# Exploring nanobody mutations against hematopoietic prostaglandin D synthase

The target was the GST C-terminal domain of rat hematopoietic prostaglandin D synthase.

Target sequence: TELEQCQVDAVVDTLDDFMSLFPWAEENQDLKERTFNDLLTRQAPHLLKDLDTYLGDKEWFIGNYVTWADFYWDICSTTLLVLKPDLLGIYPRLVSLRNKVQAIPAISAWILKRPQTKL

Starting nanobody, numbered sequentially along the chain: QVQLQESGGGLVQPGSSLRLSCAASGFRHGIPSMHWVRQAPGKGPEWVSIISSKGDIVYYATSVKGRFSISRDNPSKTLYLQMNSLRPEDSAVYYCARYRPIFGPGDDIGHEIAYRGQGTQVTVSS

Predicted starting complex, target first:
Amino acid sequence: TELEQCQVDAVVDTLDDFMSLFPWAEENQDLKERTFNDLLTRQAPHLLKDLDTYLGDKEWFIGNYVTWADFYWDICSTTLLVLKPDLLGIYPRLVSLRNKVQAIPAISAWILKRPQTKL
Amino acid sequence: QVQLQESGGGLVQPGSSLRLSCAASGFRHGIPSMHWVRQAPGKGPEWVSIISSKGDIVYYATSVKGRFSISRDNPSKTLYLQMNSLRPEDSAVYYCARYRPIFGPGDDIGHEIAYRGQGTQVTVSS
Repeated sequence: TELEQCQVDAVVDTLDDFMSLFPWAEENQDLKERTFNDLLTRQAPHLLKDLDTYLGDKEWFIGNYVTWADFYWDICSTTLLVLKPDLLGIYPRLVSLRNKVQAIPAISAWILKRPQTKL
Repeated sequence: QVQLQESGGGLVQPGSSLRLSCAASGFRHGIPSMHWVRQAPGKGPEWVSIISSKGDIVYYATSVKGRFSISRDNPSKTLYLQMNSLRPEDSAVYYCARYRPIFGPGDDIGHEIAYRGQGTQVTVSS
């Protein structure tokens, strides 16, 4: 529905805004490491708490089926876990969501993307 | 479509100040987190500063920390970079930009400039 699409967009935009704070292109390793560490230790807990609260006891972020919000959570959290492997230690529901997304079998139907082109 | 337009550059003497502006339009939910990036002739792009969508999280490159200040005015859809105590090494074309990670197979990560403007030239010389 239109409401559900707005909710999906809100979750995706929240994740995207956080991931965009990282200075991915920075070549100065000391500056990059300090900035990444601050983001992962000081800022990420606020995002994770909000996402965990929003997910609550639901199976997916929005509705009764997987959406782009769930896929984007998996994509972003995978990157974050490479940077800080213990990041999700106190968020078992968010880990469970990752596991459910990763268990979805590959199919000929297209994964929802924005903007989208069939594969 | 997203459009970004930088302004405020110029030729100044060392020790001077300049304020760069970035007018942004086309974002569906206001302006997201944004970067200032600069590029001097013959060099690759150098990250300068980052500001979150609310303006409550800011980071600076070591080379500019304490001298530059990033800010935003969300109602006017404008970002600013206040540059104080300018040095010849600050000479560059300055861009406001949005970076995002490129998602690859497995746990590979990359990056790209999603949007940027035409840039504004800052030249610091005596």

All structures and effects on binding are computed, so they are plausible estimates rather than measurements.

## 1. S to N at position 52

Changing S to N at position 52, in CDR2, left predicted binding about the same. N52 lay against target L21, but the starting nanobody could not be placed reliably on the target for comparison. The mutation was not kept.

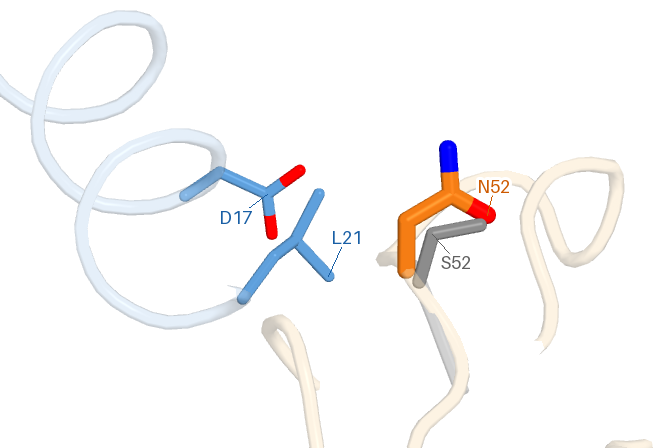
S to N at position 52 near target D17 and L21, with the old side chain gray, the new one orange and target residues blue. In every panel, a dashed line is a polar contact in that particular model; the description keeps to bonds found in a majority of the models.

## 2. Positions 33, 59 and 111

This mutant combined S to A at position 33 (CDR1), Y to N at position 59 (CDR2) and H to Y at position 111 (CDR3), and was a poorer predicted binder. Neither design had a trustworthy placement, so contacts could not explain the decline. The starting sequence stayed.

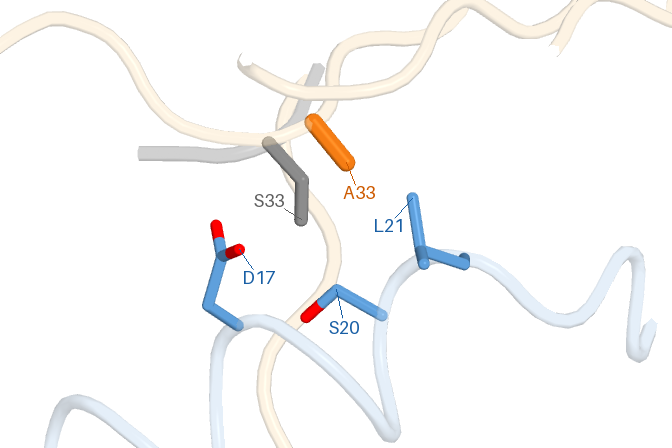
S to A at position 33, with target D17, S20 and L21.

## 3. S to N at position 53

S to N at position 53, in CDR2, was computed to be neutral. With this longer polar side chain, the nanobody's position on the target remained uncertain, and the mutant was set aside.

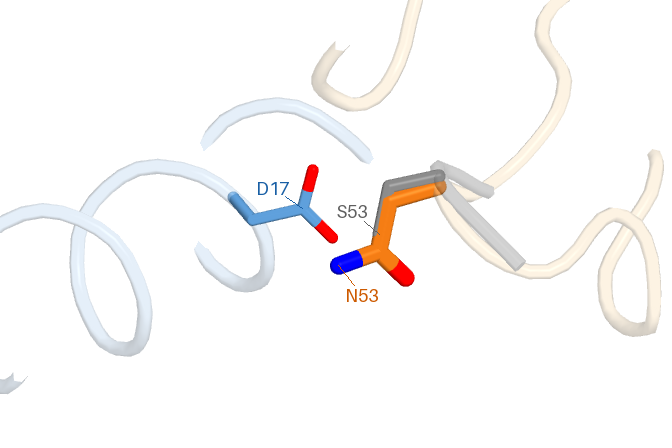
S to N at position 53, beside target D17.

## 4. Positions 53, 101 and 108

With S to N at position 53, P to L at position 101 and D to I at position 108, predicted binding was far stronger. A defined interface emerged, in which N53 rested against target D17 and made a backbone hydrogen bond to it. In CDR3, L101 met target M19, while I108 nestled against target M19, W24 and T79, with a backbone hydrogen bond to T79.

Aliphatic side chains plausibly suited this methionine and tryptophan patch, where burying an aspartate would be costly. N53 alone had not helped, pointing to the CDR3 mutations or the combination. This mutant became the best design so far.

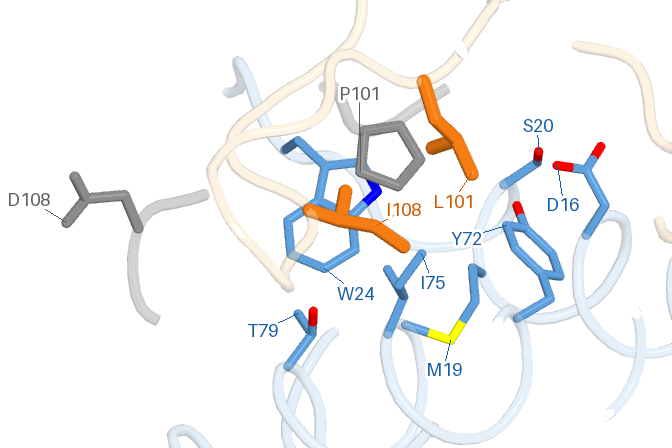
P to L at position 101 and D to I at position 108, with target residues including M19, W24 and T79.

## 5. Positions 35, 107 and 110

Together, H to Q at position 35, D to V at position 107 and G to V at position 110 made little difference to predicted binding. In CDR1, Q35 grazed target S20, as histidine had. In CDR3, V107 reached target T78 and V82 as well as T79, whereas V110 lost glycine's faint contact with target W24.

Binder R98 gained a salt bridge to target D17, but binder N53 and T62 lost hydrogen bonds, and binder R28 approached the similarly charged target R114. Gains and losses may have cancelled, and the mutant was not kept.

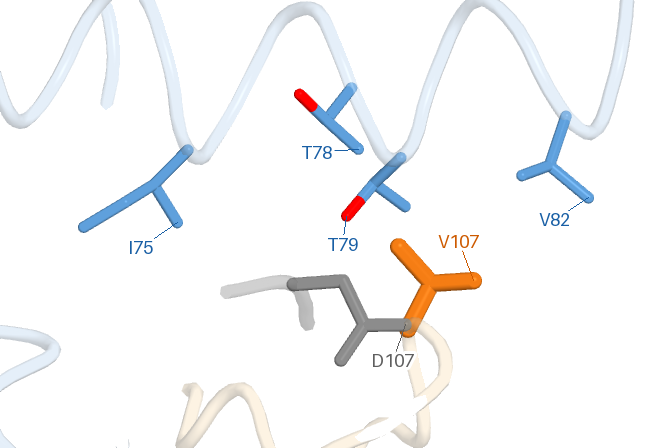
D to V at position 107, with target I75, T78, T79 and V82.

## 6. Positions 33, 101 and 111

A mutant carrying S to A at position 33, L to P at position 101 and H to Y at position 111 was expected to bind about as well as the best design so far. A33 kept the backbone hydrogen bond to target D17 but traded serine's side-chain bond for contact with target L21. P101 gave up target M19, while Y111 moved from histidine's site on target P23, W24 and A25 to M19, S20 and W24.

Tyrosine may have covered for the missing leucine, or L101 may have been dispensable. None of these mutations was retained.

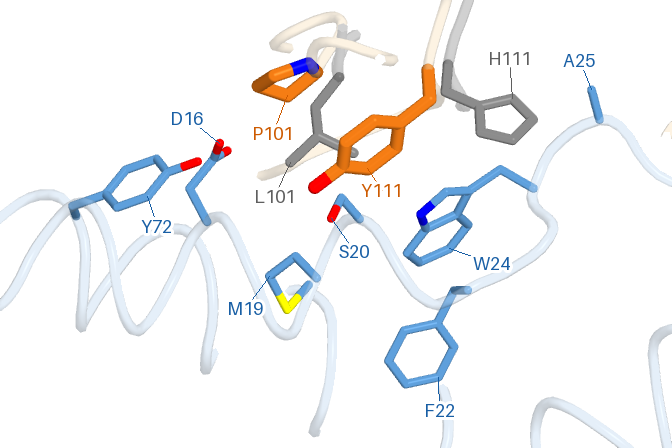
H to Y at position 111 and L to P at position 101, with target residues including M19, S20 and W24.

## 7. Positions 53, 59 and 107

Combining N to S at position 53, Y to N at position 59 and D to G at position 107 was computed to be highly unfavorable. Y59 had lain across target T35, D38 and L39 and hydrogen-bonded to D38, whereas the shorter N59 only brushed T35. S53 still hydrogen-bonded to target D17, but G107 made only glancing contacts around target T79.

The nanobody shifted, and its framework residue W47 lost target E26 and L31. Removing the tyrosine was a plausible cause, since mutant 2 shared that mutation, but it was never tested alone. The mutant was discarded.

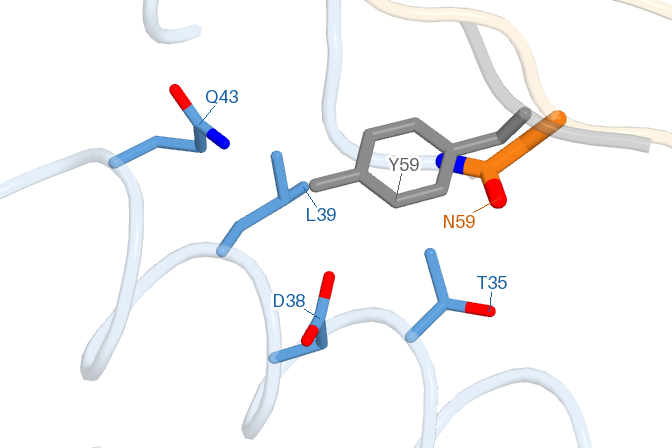
Y to N at position 59, with target T35, D38, L39 and Q43.

## 8. D to V at position 107

On its own, D to V at position 107 gave a better predicted binder. Aspartate had pressed against target T79, and valine only skimmed I75 and T79, so its own contacts did not explain the gain. Nearby, however, binder P105 settled against target W110 and R114, with a backbone hydrogen bond to R114.

Removing a charge beside a largely nonpolar surface may have let the loop sit better, a benefit perhaps masked by the other mutations in mutant 5. V107 was carried forward.

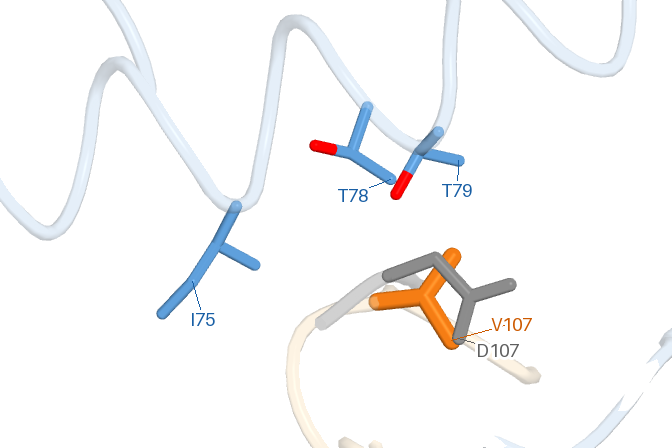
D to V at position 107, with target I75, T78 and T79.

## 9. S to N at position 52

In this background, S to N at position 52 made predicted binding slightly stronger. Both residues leaned on target L21, leaving no clear reason for the small gain. The same mutation had been neutral in mutant 1, suggesting that it mattered only within an established interface. It joined the best design so far.

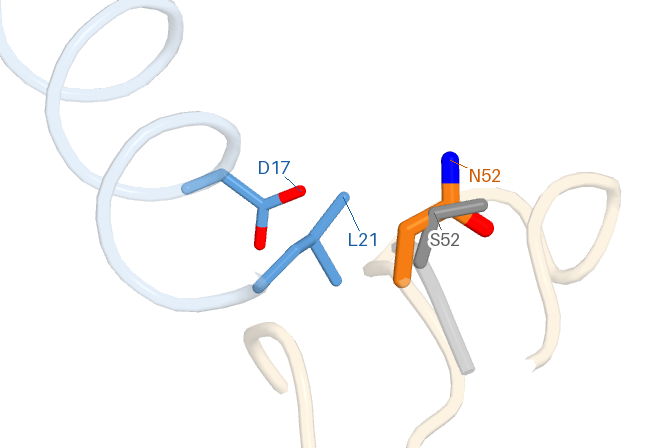
S to N at position 52, with target D17 and L21.

## 10. F to I at position 103

Predicted binding was essentially unchanged by F to I at position 103, in CDR3. Phenylalanine had touched target Y72 and I75, and isoleucine kept only I75. New polar contacts, including a salt bridge from binder R28 to target D9, may have compensated for the smaller side chain. F103 stayed.

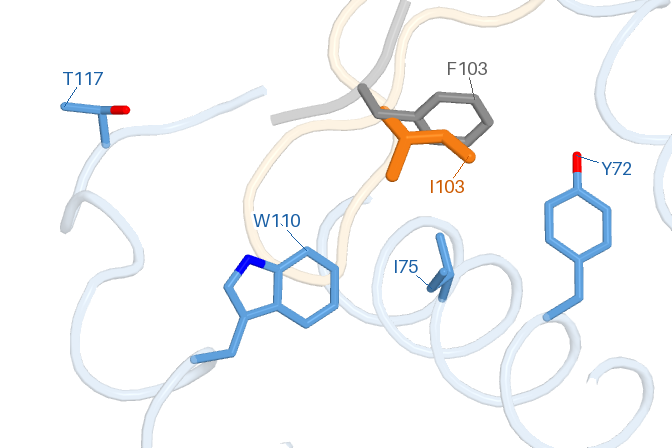
F to I at position 103, with target Y72, I75, W110 and T117.

## 11. P to Y at position 105

P to Y at position 105, in CDR3, yielded a comparable predicted binder. In the best design so far, proline sat only loosely by target W110, R114 and P115. Tyrosine lay against W110 and P115 and made a backbone hydrogen bond to R114. However, binder H111 lost its packing against target A25, possibly offsetting the closer fit. Proline was retained.

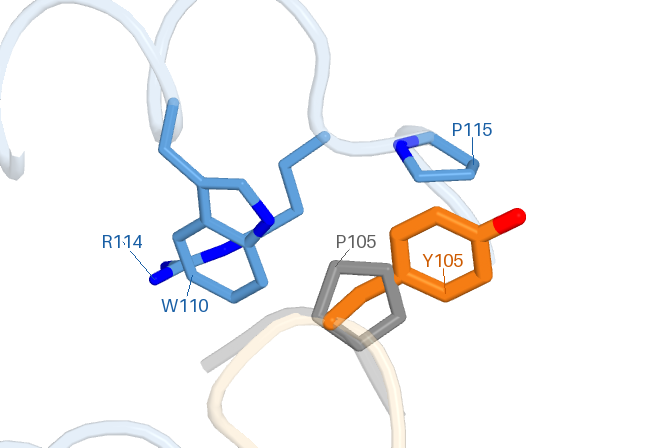
P to Y at position 105, with target W110, R114 and P115.

## 12. G to P at position 106

The computed effect of G to P at position 106, in CDR3, was negligible. Glycine had lightly touched target I75, T78 and W110, while proline sat more firmly on T78. The loop apparently tolerated a rigid residue, although binder R100 came near the positively charged target K118, and binder W47 lost target P23. The mutation was dropped.

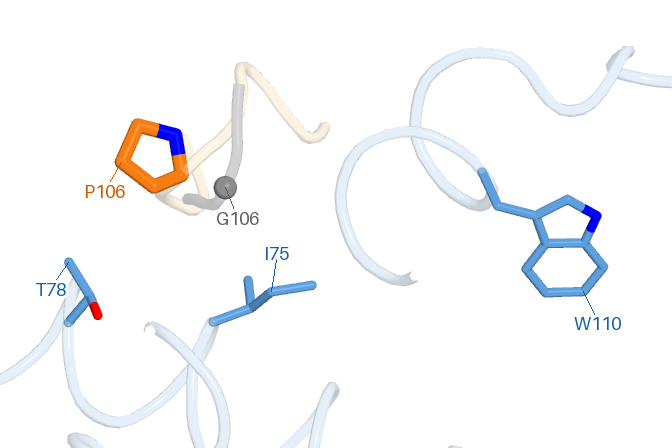
G to P at position 106, with target I75, T78 and W110.

## 13. Positions 53, 106 and 111

The mutant with N to S at position 53, G to Y at position 106 and H to Y at position 111 was expected to be a much weaker binder. Y106 reached much further than glycine, contacting target D74, I75, I107 and W110 and hydrogen-bonding to D74. Yet binder V107 lost target T78, and binder I108 lost target M19. Y111 lacked histidine's contact with target P23, and S53 hydrogen-bonded to target D17 without asparagine's packing.

The bulky Y106 may have displaced its neighbors, but S53 also appeared in mutant 7, and neither mutation was isolated in this background. The mutant was rejected.

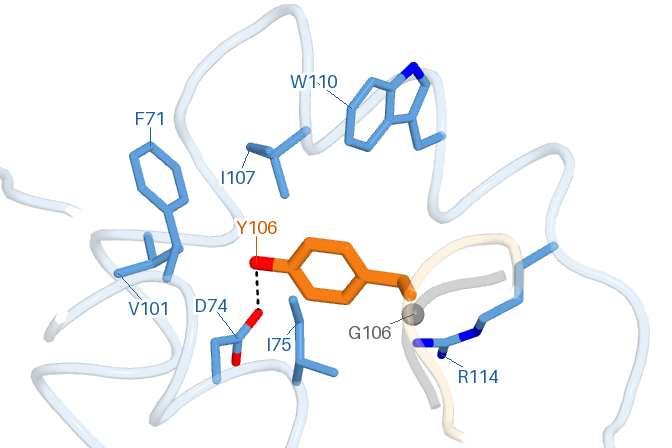
G to Y at position 106, with target residues including D74, I75, I107 and W110.

## 14. G to L at position 110

G to L at position 110 was computed to be unfavorable. Like glycine, leucine scarcely reached target W24. Despite some new contacts elsewhere, binder W47 lost target P23 and E26, and binder L101 lost target M19. The added bulk may have disturbed nearby packing, although the smaller valine had been tolerated alongside the other mutations in mutant 5. Glycine stayed.

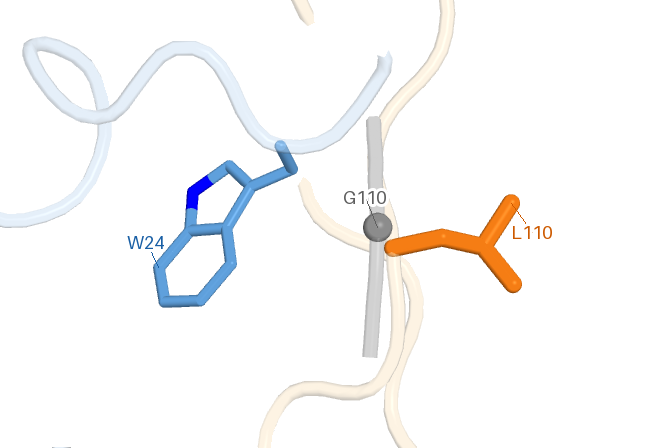
G to L at position 110, beside target W24.

## The final design

Mutant 9 was the best overall, with N52, N53, L101, V107 and I108 replacing the starting residues. Its predicted binding was far stronger than that of the start, and its interface was modelled with moderate confidence.

Final sequence: QVQLQESGGGLVQPGSSLRLSCAASGFRHGIPSMHWVRQAPGKGPEWVSIINNKGDIVYYATSVKGRFSISRDNPSKTLYLQMNSLRPEDSAVYYCARYRLIFGPGVIIGHEIAYRGQGTQVTVSS

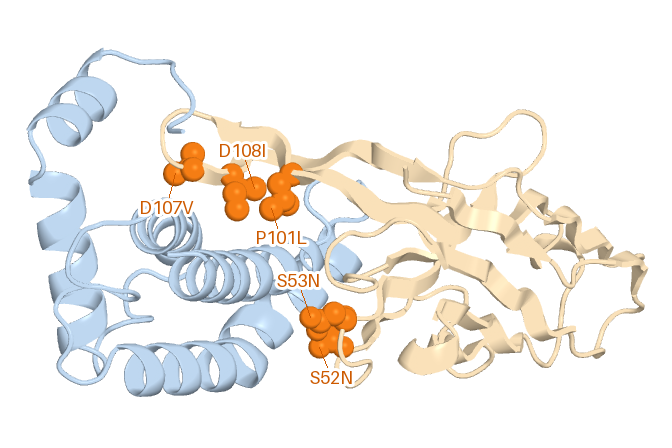
The final complex, with the target pale blue, the binder pale orange and side chains that differ from the start as orange spheres.

## What the target wanted from a binder

The predictions favored a hydrophobic CDR3, with aliphatic L101 and I108 against target M19 and W24, and valine rather than aspartate at position 107, near target T78. Binder H111 covered target P23 through A25, and position 103 accepted either phenylalanine or isoleucine beside target I75.

In CDR2, the favored design placed asparagines at positions 52 and 53 against target L21 and D17, and a tyrosine at position 59 that both packed and hydrogen-bonded at target D38. Support came from binder W47, against target P23, E26 and L31, and from a salt bridge between binder R98 and target D16.

The predictions argued against aspartate at position 107 and leucine at position 110. Combined mutations also cast doubt, less directly, on binder D108, S53, N59 and Y106. Extra contacts at one residue brought no predicted benefit when established packing was lost elsewhere.